Shaping a minibinder against a DUF1896 domain-containing protein

A glycine sat partway along an exposed helix of the target, a DUF1896 domain-containing protein. Having no side chain, it left a low spot between serines and acidic residues on one side and a small patch of alanine and valine on the other. The structures and binding outcomes described here all came from computation, and none was measured.

Target sequence: MKQKNRQVELSYYGLYLQKYLIENHPDKSSDKDFMAVREDLAADTFEQARLVGYSVEGAQELAMKALLQGLHFSEFRTVIDILENEFGTNVPAEKVRRLALVLLPRLKETFSGYPLSDDFALSSEYDSLYSELSGTIAVYLDEHGI

Starting binder, 64 residues: MKIIKISENLTDLQQKIVKVIRRLYEEMDKDPDWTERFRKFVEKYIYVFDGYYYDPETNEILPK

The binder's first helix lay along this surface. Its Leu13 rested on the target's Ala138, Val139 and Asp142, Ile17 covered that glycine, Gly135, and Val20, Arg23 and Glu27 continued toward the target's Ser128. From the binder's second helix, Phe41 met the target's Glu132, and Tyr45 met Thr136 and Val139. Each variant was built on the current lead, the best design so far, and compared with it.

As a result of V48I, predicted affinity increased. Neither valine nor the longer isoleucine at this second-helix position kept a steady hold on the target, so the contacts did not explain the gain. The change was carried forward.

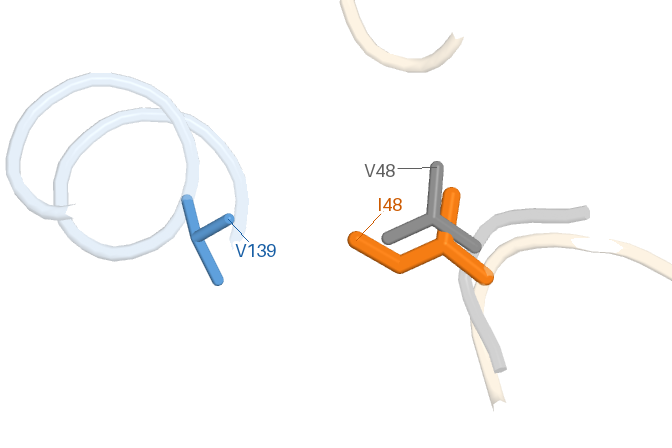
V48I near the target's Val139, with the old side chain gray, the new one orange and target residues blue. Only one of the repeated predictions is pictured each time, with dashes for its possible hydrogen bonds; the text counts only contacts that most of the models share.

The predicted binding outcome for R23Q+L24F+K40W+Y45F, compared with the current lead, was a large loss. No reliable arrangement of the complex emerged. The set removed binder Lys40's salt bridge to the target's Glu109, Arg23's charge beside the target's Asp127 and Tyr45's hydroxyl, while enlarging Leu24. No one change could be blamed.

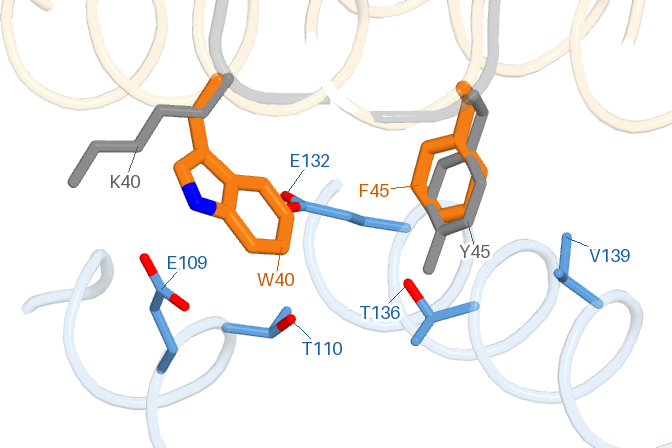
Y45F and K40W laid onto the earlier pose, with target Glu109, Thr136 and Val139.

Following V20Y+E27A, the binder was expected to bind far less tightly. Binder Val20 had lain against the target's Ser131 and Glu132; the tyrosine reached Ser134 and Gly135 and hydrogen-bonded to Glu86. Alanine at 27 gave up a hydrogen bond to the target's Ser128, and binder Arg23 left Asp127 and Ser128 for Glu86. The new polar contacts apparently did not repay these losses.

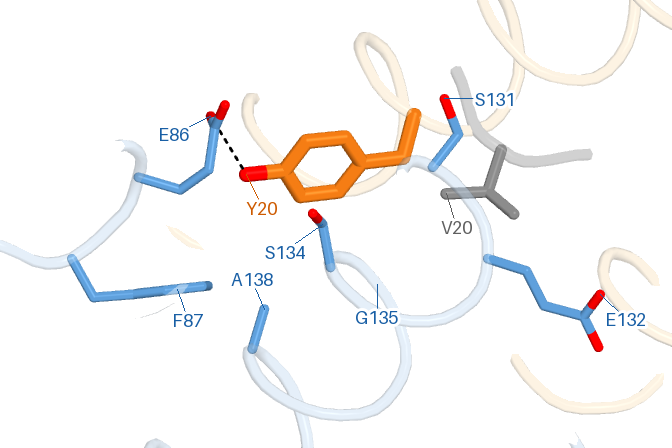
V20Y with target Glu86, Ser131, Ser134 and Gly135.

Relative to the current lead, E27I greatly weakened the modelled association. The isoleucine, on the first helix, still touched the target's Ser128 but could not hydrogen-bond to it, and binder Arg23 again lost Asp127 and Ser128. In this background, the glutamate may have helped hold that end of the helix in place.

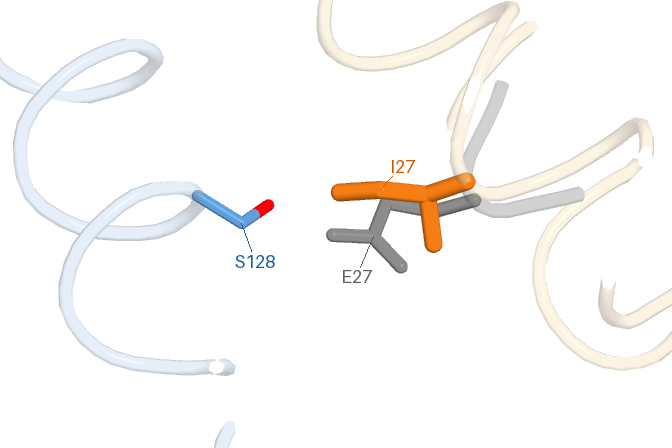
E27I beside the target's Ser128.

As a result of L13F, computed affinity fell sharply. Leucine had fitted against the target's Ala138, Val139 and Asp142, whereas phenylalanine left the binder's placement uncertain. A rigid ring was probably a poor match for this shallow patch.

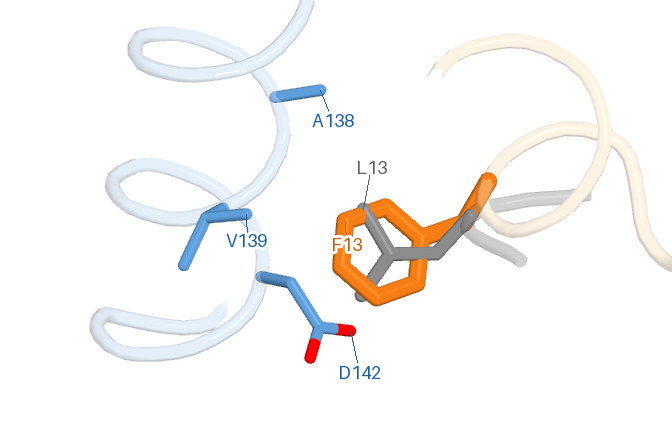
L13F with target Ala138, Val139 and Asp142.

For I3N+V20A, the predicted outcome was a gain. Binder position 3, in a loop, had no steady target contact before or after. Ala20 kept the target's Ser131 but released Glu132, while binder Leu24 settled on Glu132, Arg23 on Ser131 and Lys16 on Phe87. A smaller side chain may have let the helix seat better, although hydrogen bonds from binder Arg37 and Tyr47 were lost and neither change was tested alone. Both entered the current lead.

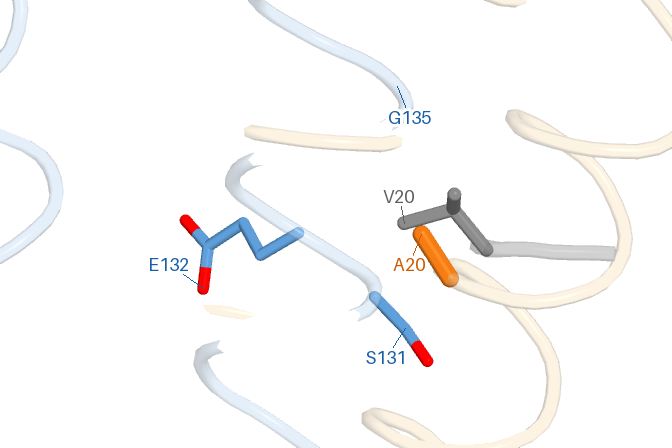
V20A with target Ser131, Glu132 and Gly135.

Following L24H, the binder was predicted to hold the target much less tightly. Leucine at this first-helix position had packed against the target's Glu132; with histidine, no dependable complex was found. A flat, polar ring presumably made a poor substitute for branched hydrocarbon.

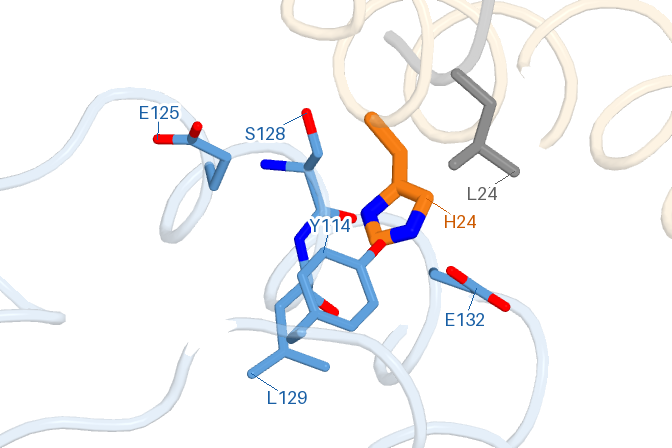
L24H laid onto the earlier pose, with target Tyr114, Ser128 and Glu132.

Relative to the current lead, L13F, now tried alongside Ala20, greatly weakened the predicted association. Leucine's fit on the target's Ala138, Val139 and Asp142 again gave way to an uncertain placement. Trimming the helix elsewhere had not made the ring acceptable.

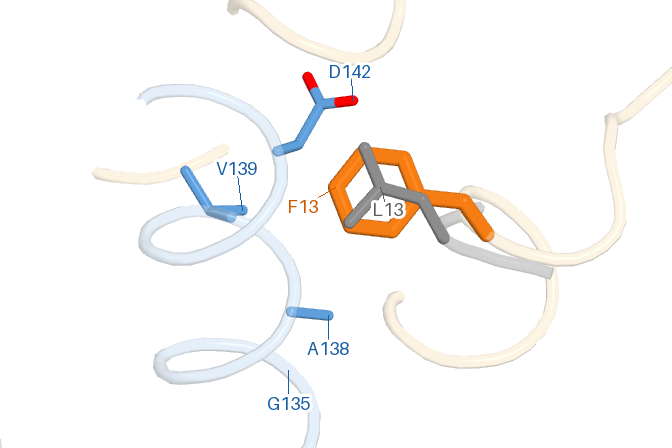
L13F laid onto the earlier pose, with target Ala138, Val139 and Asp142.

As a result of Y45F, modelled affinity dropped steeply, and the binder could not be placed reliably. Binder Tyr45 had packed on the target's Val139, which phenylalanine could also do in principle. Only the hydroxyl was removed, suggesting that it mattered, although it showed no steady hydrogen bond to the target in this lead.

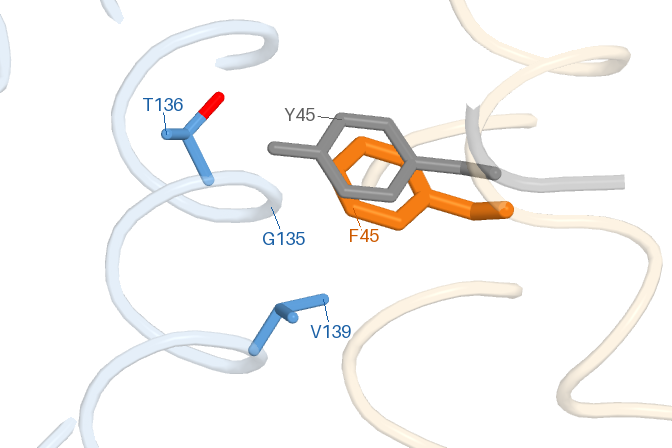
Y45F with target Gly135, Thr136 and Val139.

The computed outcome for L13F+Y45F was a large loss, with no trustworthy complex. Both original side chains had leaned on the target's Val139, one from each binder helix, and neither replacement compensated for the other.

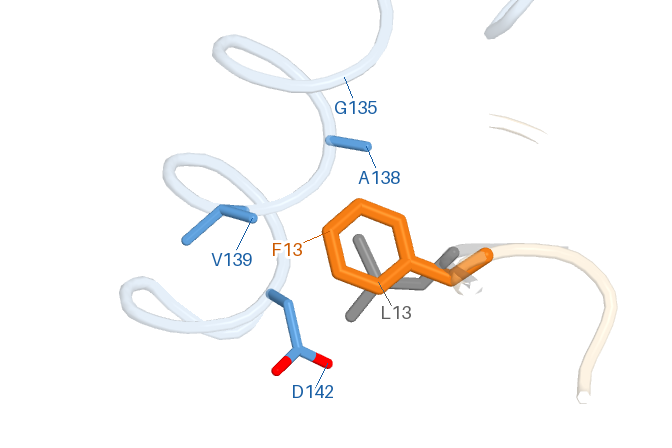
L13F laid onto the earlier pose, with target Ala138, Val139 and Asp142.

Following K16R+I21F+E27I+W34Q, the binder was expected to bind more tightly. It shifted on the target. Lys16 had touched the target's Phe87 and Ser134; arginine, with its broad hydrogen-bonding tip, kept Phe87, added Ala138 and bonded to Asn90 and the backbone of Glu86. Binder Lys19 formed a salt bridge with Glu86, and Leu24 moved onto Ser128 and Ser131. Binder position 21 still had no steady target contact.

Farther along, Ile27 packed on the target's Asp127 and Ser128, removing a negative charge that had sat near Glu125. In the binder's loop, Gln34 gave up tryptophan's contact with the target's Tyr114, kept Glu125 and hydrogen-bonded to Ser128. It may thus have replaced the bond that Glu27 once made, which would explain why E27I was tolerated here but costly alone. All four changes were kept, with no individual credit possible.

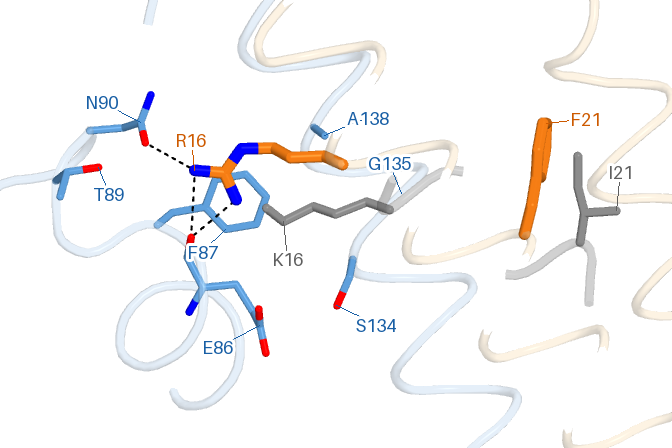
K16R and I21F with target Glu86, Phe87, Asn90 and Ala138.

Relative to the current lead, R23Y+F41N severely weakened the modelled association and left the binding geometry unresolved. Binder Arg23 had rested on the target's Ser131, and Phe41 had covered Glu132 and Gly135. Asparagine could hardly cover the same area, but the lost positive charge was an equally possible cause.

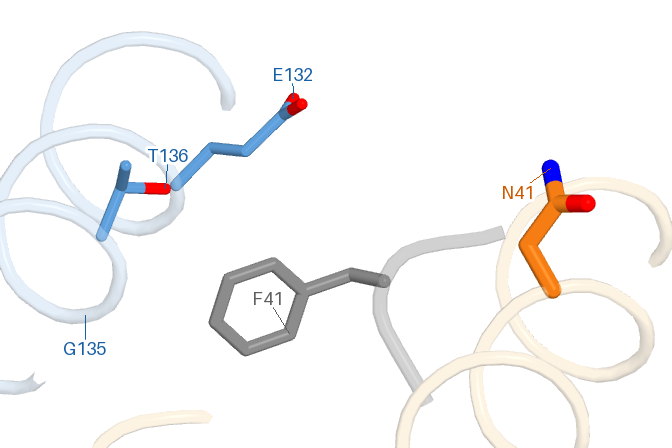
F41N laid onto the earlier pose, with target Glu132, Gly135 and Thr136.

As a result of L13M+R23Q+Q34L+F41V, predicted affinity decreased greatly. No convincing complex formed. The changes altered the side chains facing the target's Val139, Ser131, Ser128 and Gly135, respectively, too wide a disturbance to trace to one position.

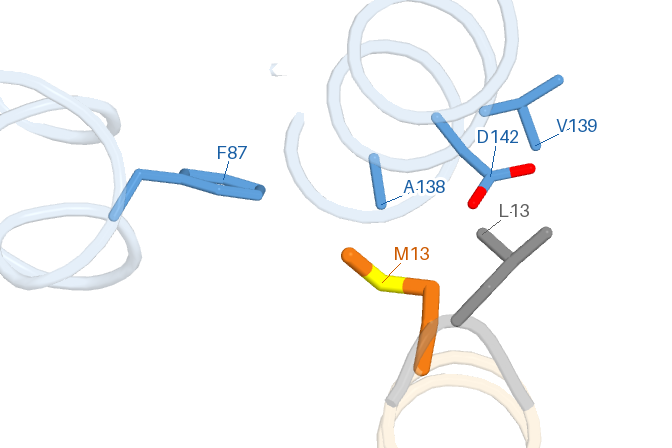
L13M laid onto the earlier pose, with target Phe87, Ala138, Val139 and Asp142.

The predicted outcome for K2F+Q34L, against the current lead, was a loss. Binder position 2, in a loop, made no steady target contact either way. Leu34 still packed on the target's Glu125 but lacked glutamine's hydrogen bond to Ser128. That bond was the likelier cause, though K2F could not be excluded.

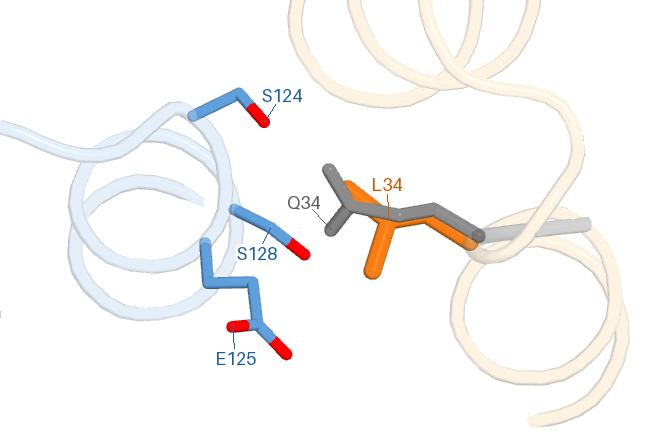
Q34L with target Ser124, Glu125 and Ser128.

Following L13A+R23H+L24A+Y47F, the binder was predicted to bind far less tightly. Ala13 no longer reached the target's Asp142, Ala24 only grazed Ser128, and His23 lay on Asp127 and Ser128 instead of Ser131. Binder position 47 remained marginal. The binder shifted, and its Arg16 traded bonds to Asn90 and the Glu86 backbone for a Glu86 salt bridge and a bond to Ser134. Shortening both leucines plausibly removed too much packing.

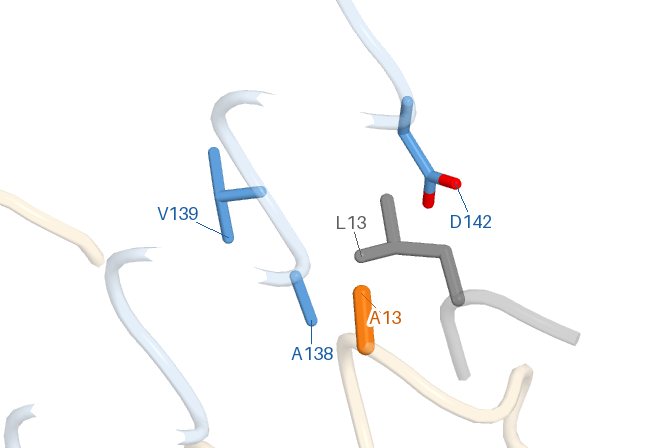
L13A with target Ala138, Val139 and Asp142.

Relative to the current lead, Y45T greatly weakened the computed association. Binder Tyr45 by now hydrogen-bonded to the target's Thr136 as well as packing on Val139, and threonine maintained neither contact. Taken with Y45F, this suggested that both the ring's reach and its hydroxyl were needed.

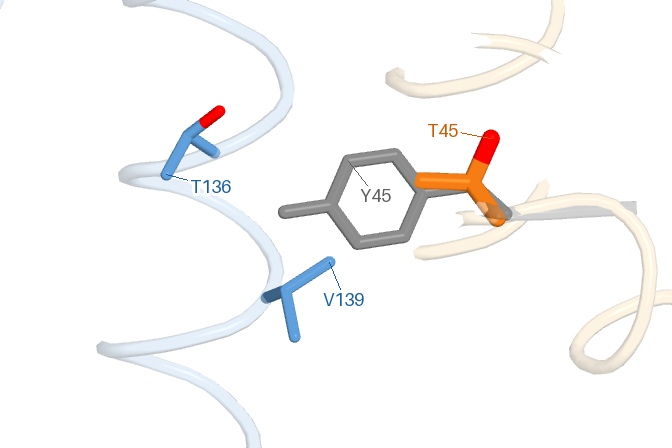
Y45T with target Thr136 and Val139.

As a result of R23M+F41Y, expected affinity declined sharply. Tyr41 added hydrogen bonds to the target's Thr136 and the Glu132 backbone but lost phenylalanine's packing on Gly135. Uncharged Met23 lay on Asp127 and Ser128 rather than Ser131. The binder shifted, separating its Arg16 from the target's Asn90 and its Lys19 from Glu86, which paired with Arg16 instead. Either change could have been responsible.

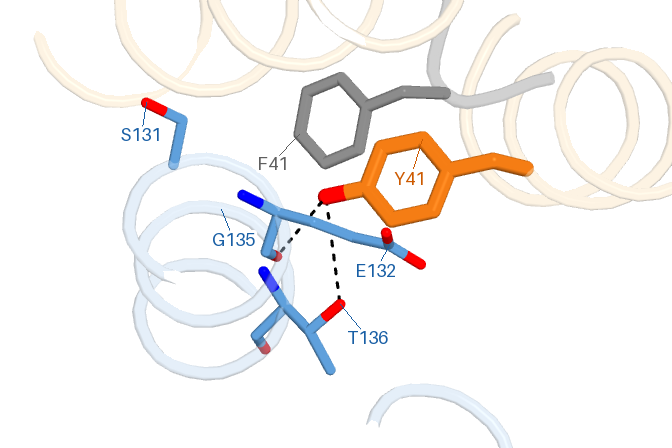
F41Y with target Glu132, Gly135 and Thr136.

The best design therefore combined V48I, I3N+V20A and K16R+I21F+E27I+W34Q. It had a confidently modelled interface and was predicted to bind far better than the start.

Final sequence: MKNIKISENLTDLQQRIVKAFRRLYEIMDKDPDQTERFRKFVEKYIYIFDGYYYDPETNEILPK

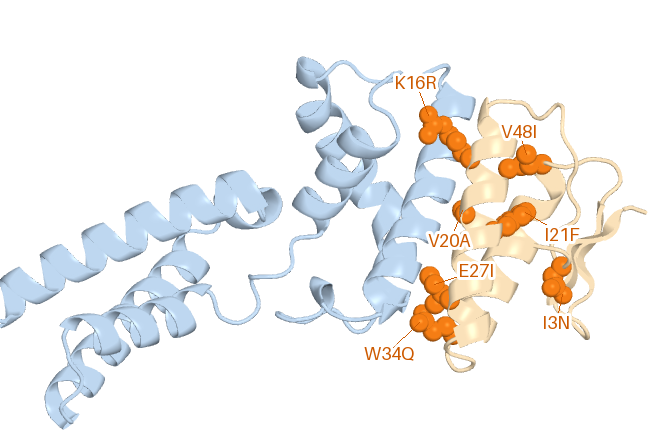
The final complex, with the target pale blue, the binder pale orange and side chains that differ from the start as orange spheres.

The predictions favored leucine at binder position 13 and tyrosine at 45, flanking the target's Val139, and leucine at 24, against Ser128 and Ser131. These had the clearest support, since single replacements at each were very costly. The target's Gly135 was covered by binder Ile17 and Phe41, although Ile17 was never varied.

Evidence from combined changes favored a small residue at binder position 20, arginine at 16 beside the target's Glu86 and Asn90, and retention of Arg23 and Phe41. Binder Lys19 and Arg37, also never varied, answered the negative charges of the target's Glu86 and Glu125. The target's Ser128 appeared to want a hydrogen-bond partner, so Ile27 was favored only in a design that included Gln34.

The models argued against rings at binder positions 13, 20 and 24, against removing Tyr45's hydroxyl or shortening it, and against accepting new hydrogen bonds at the expense of established packing.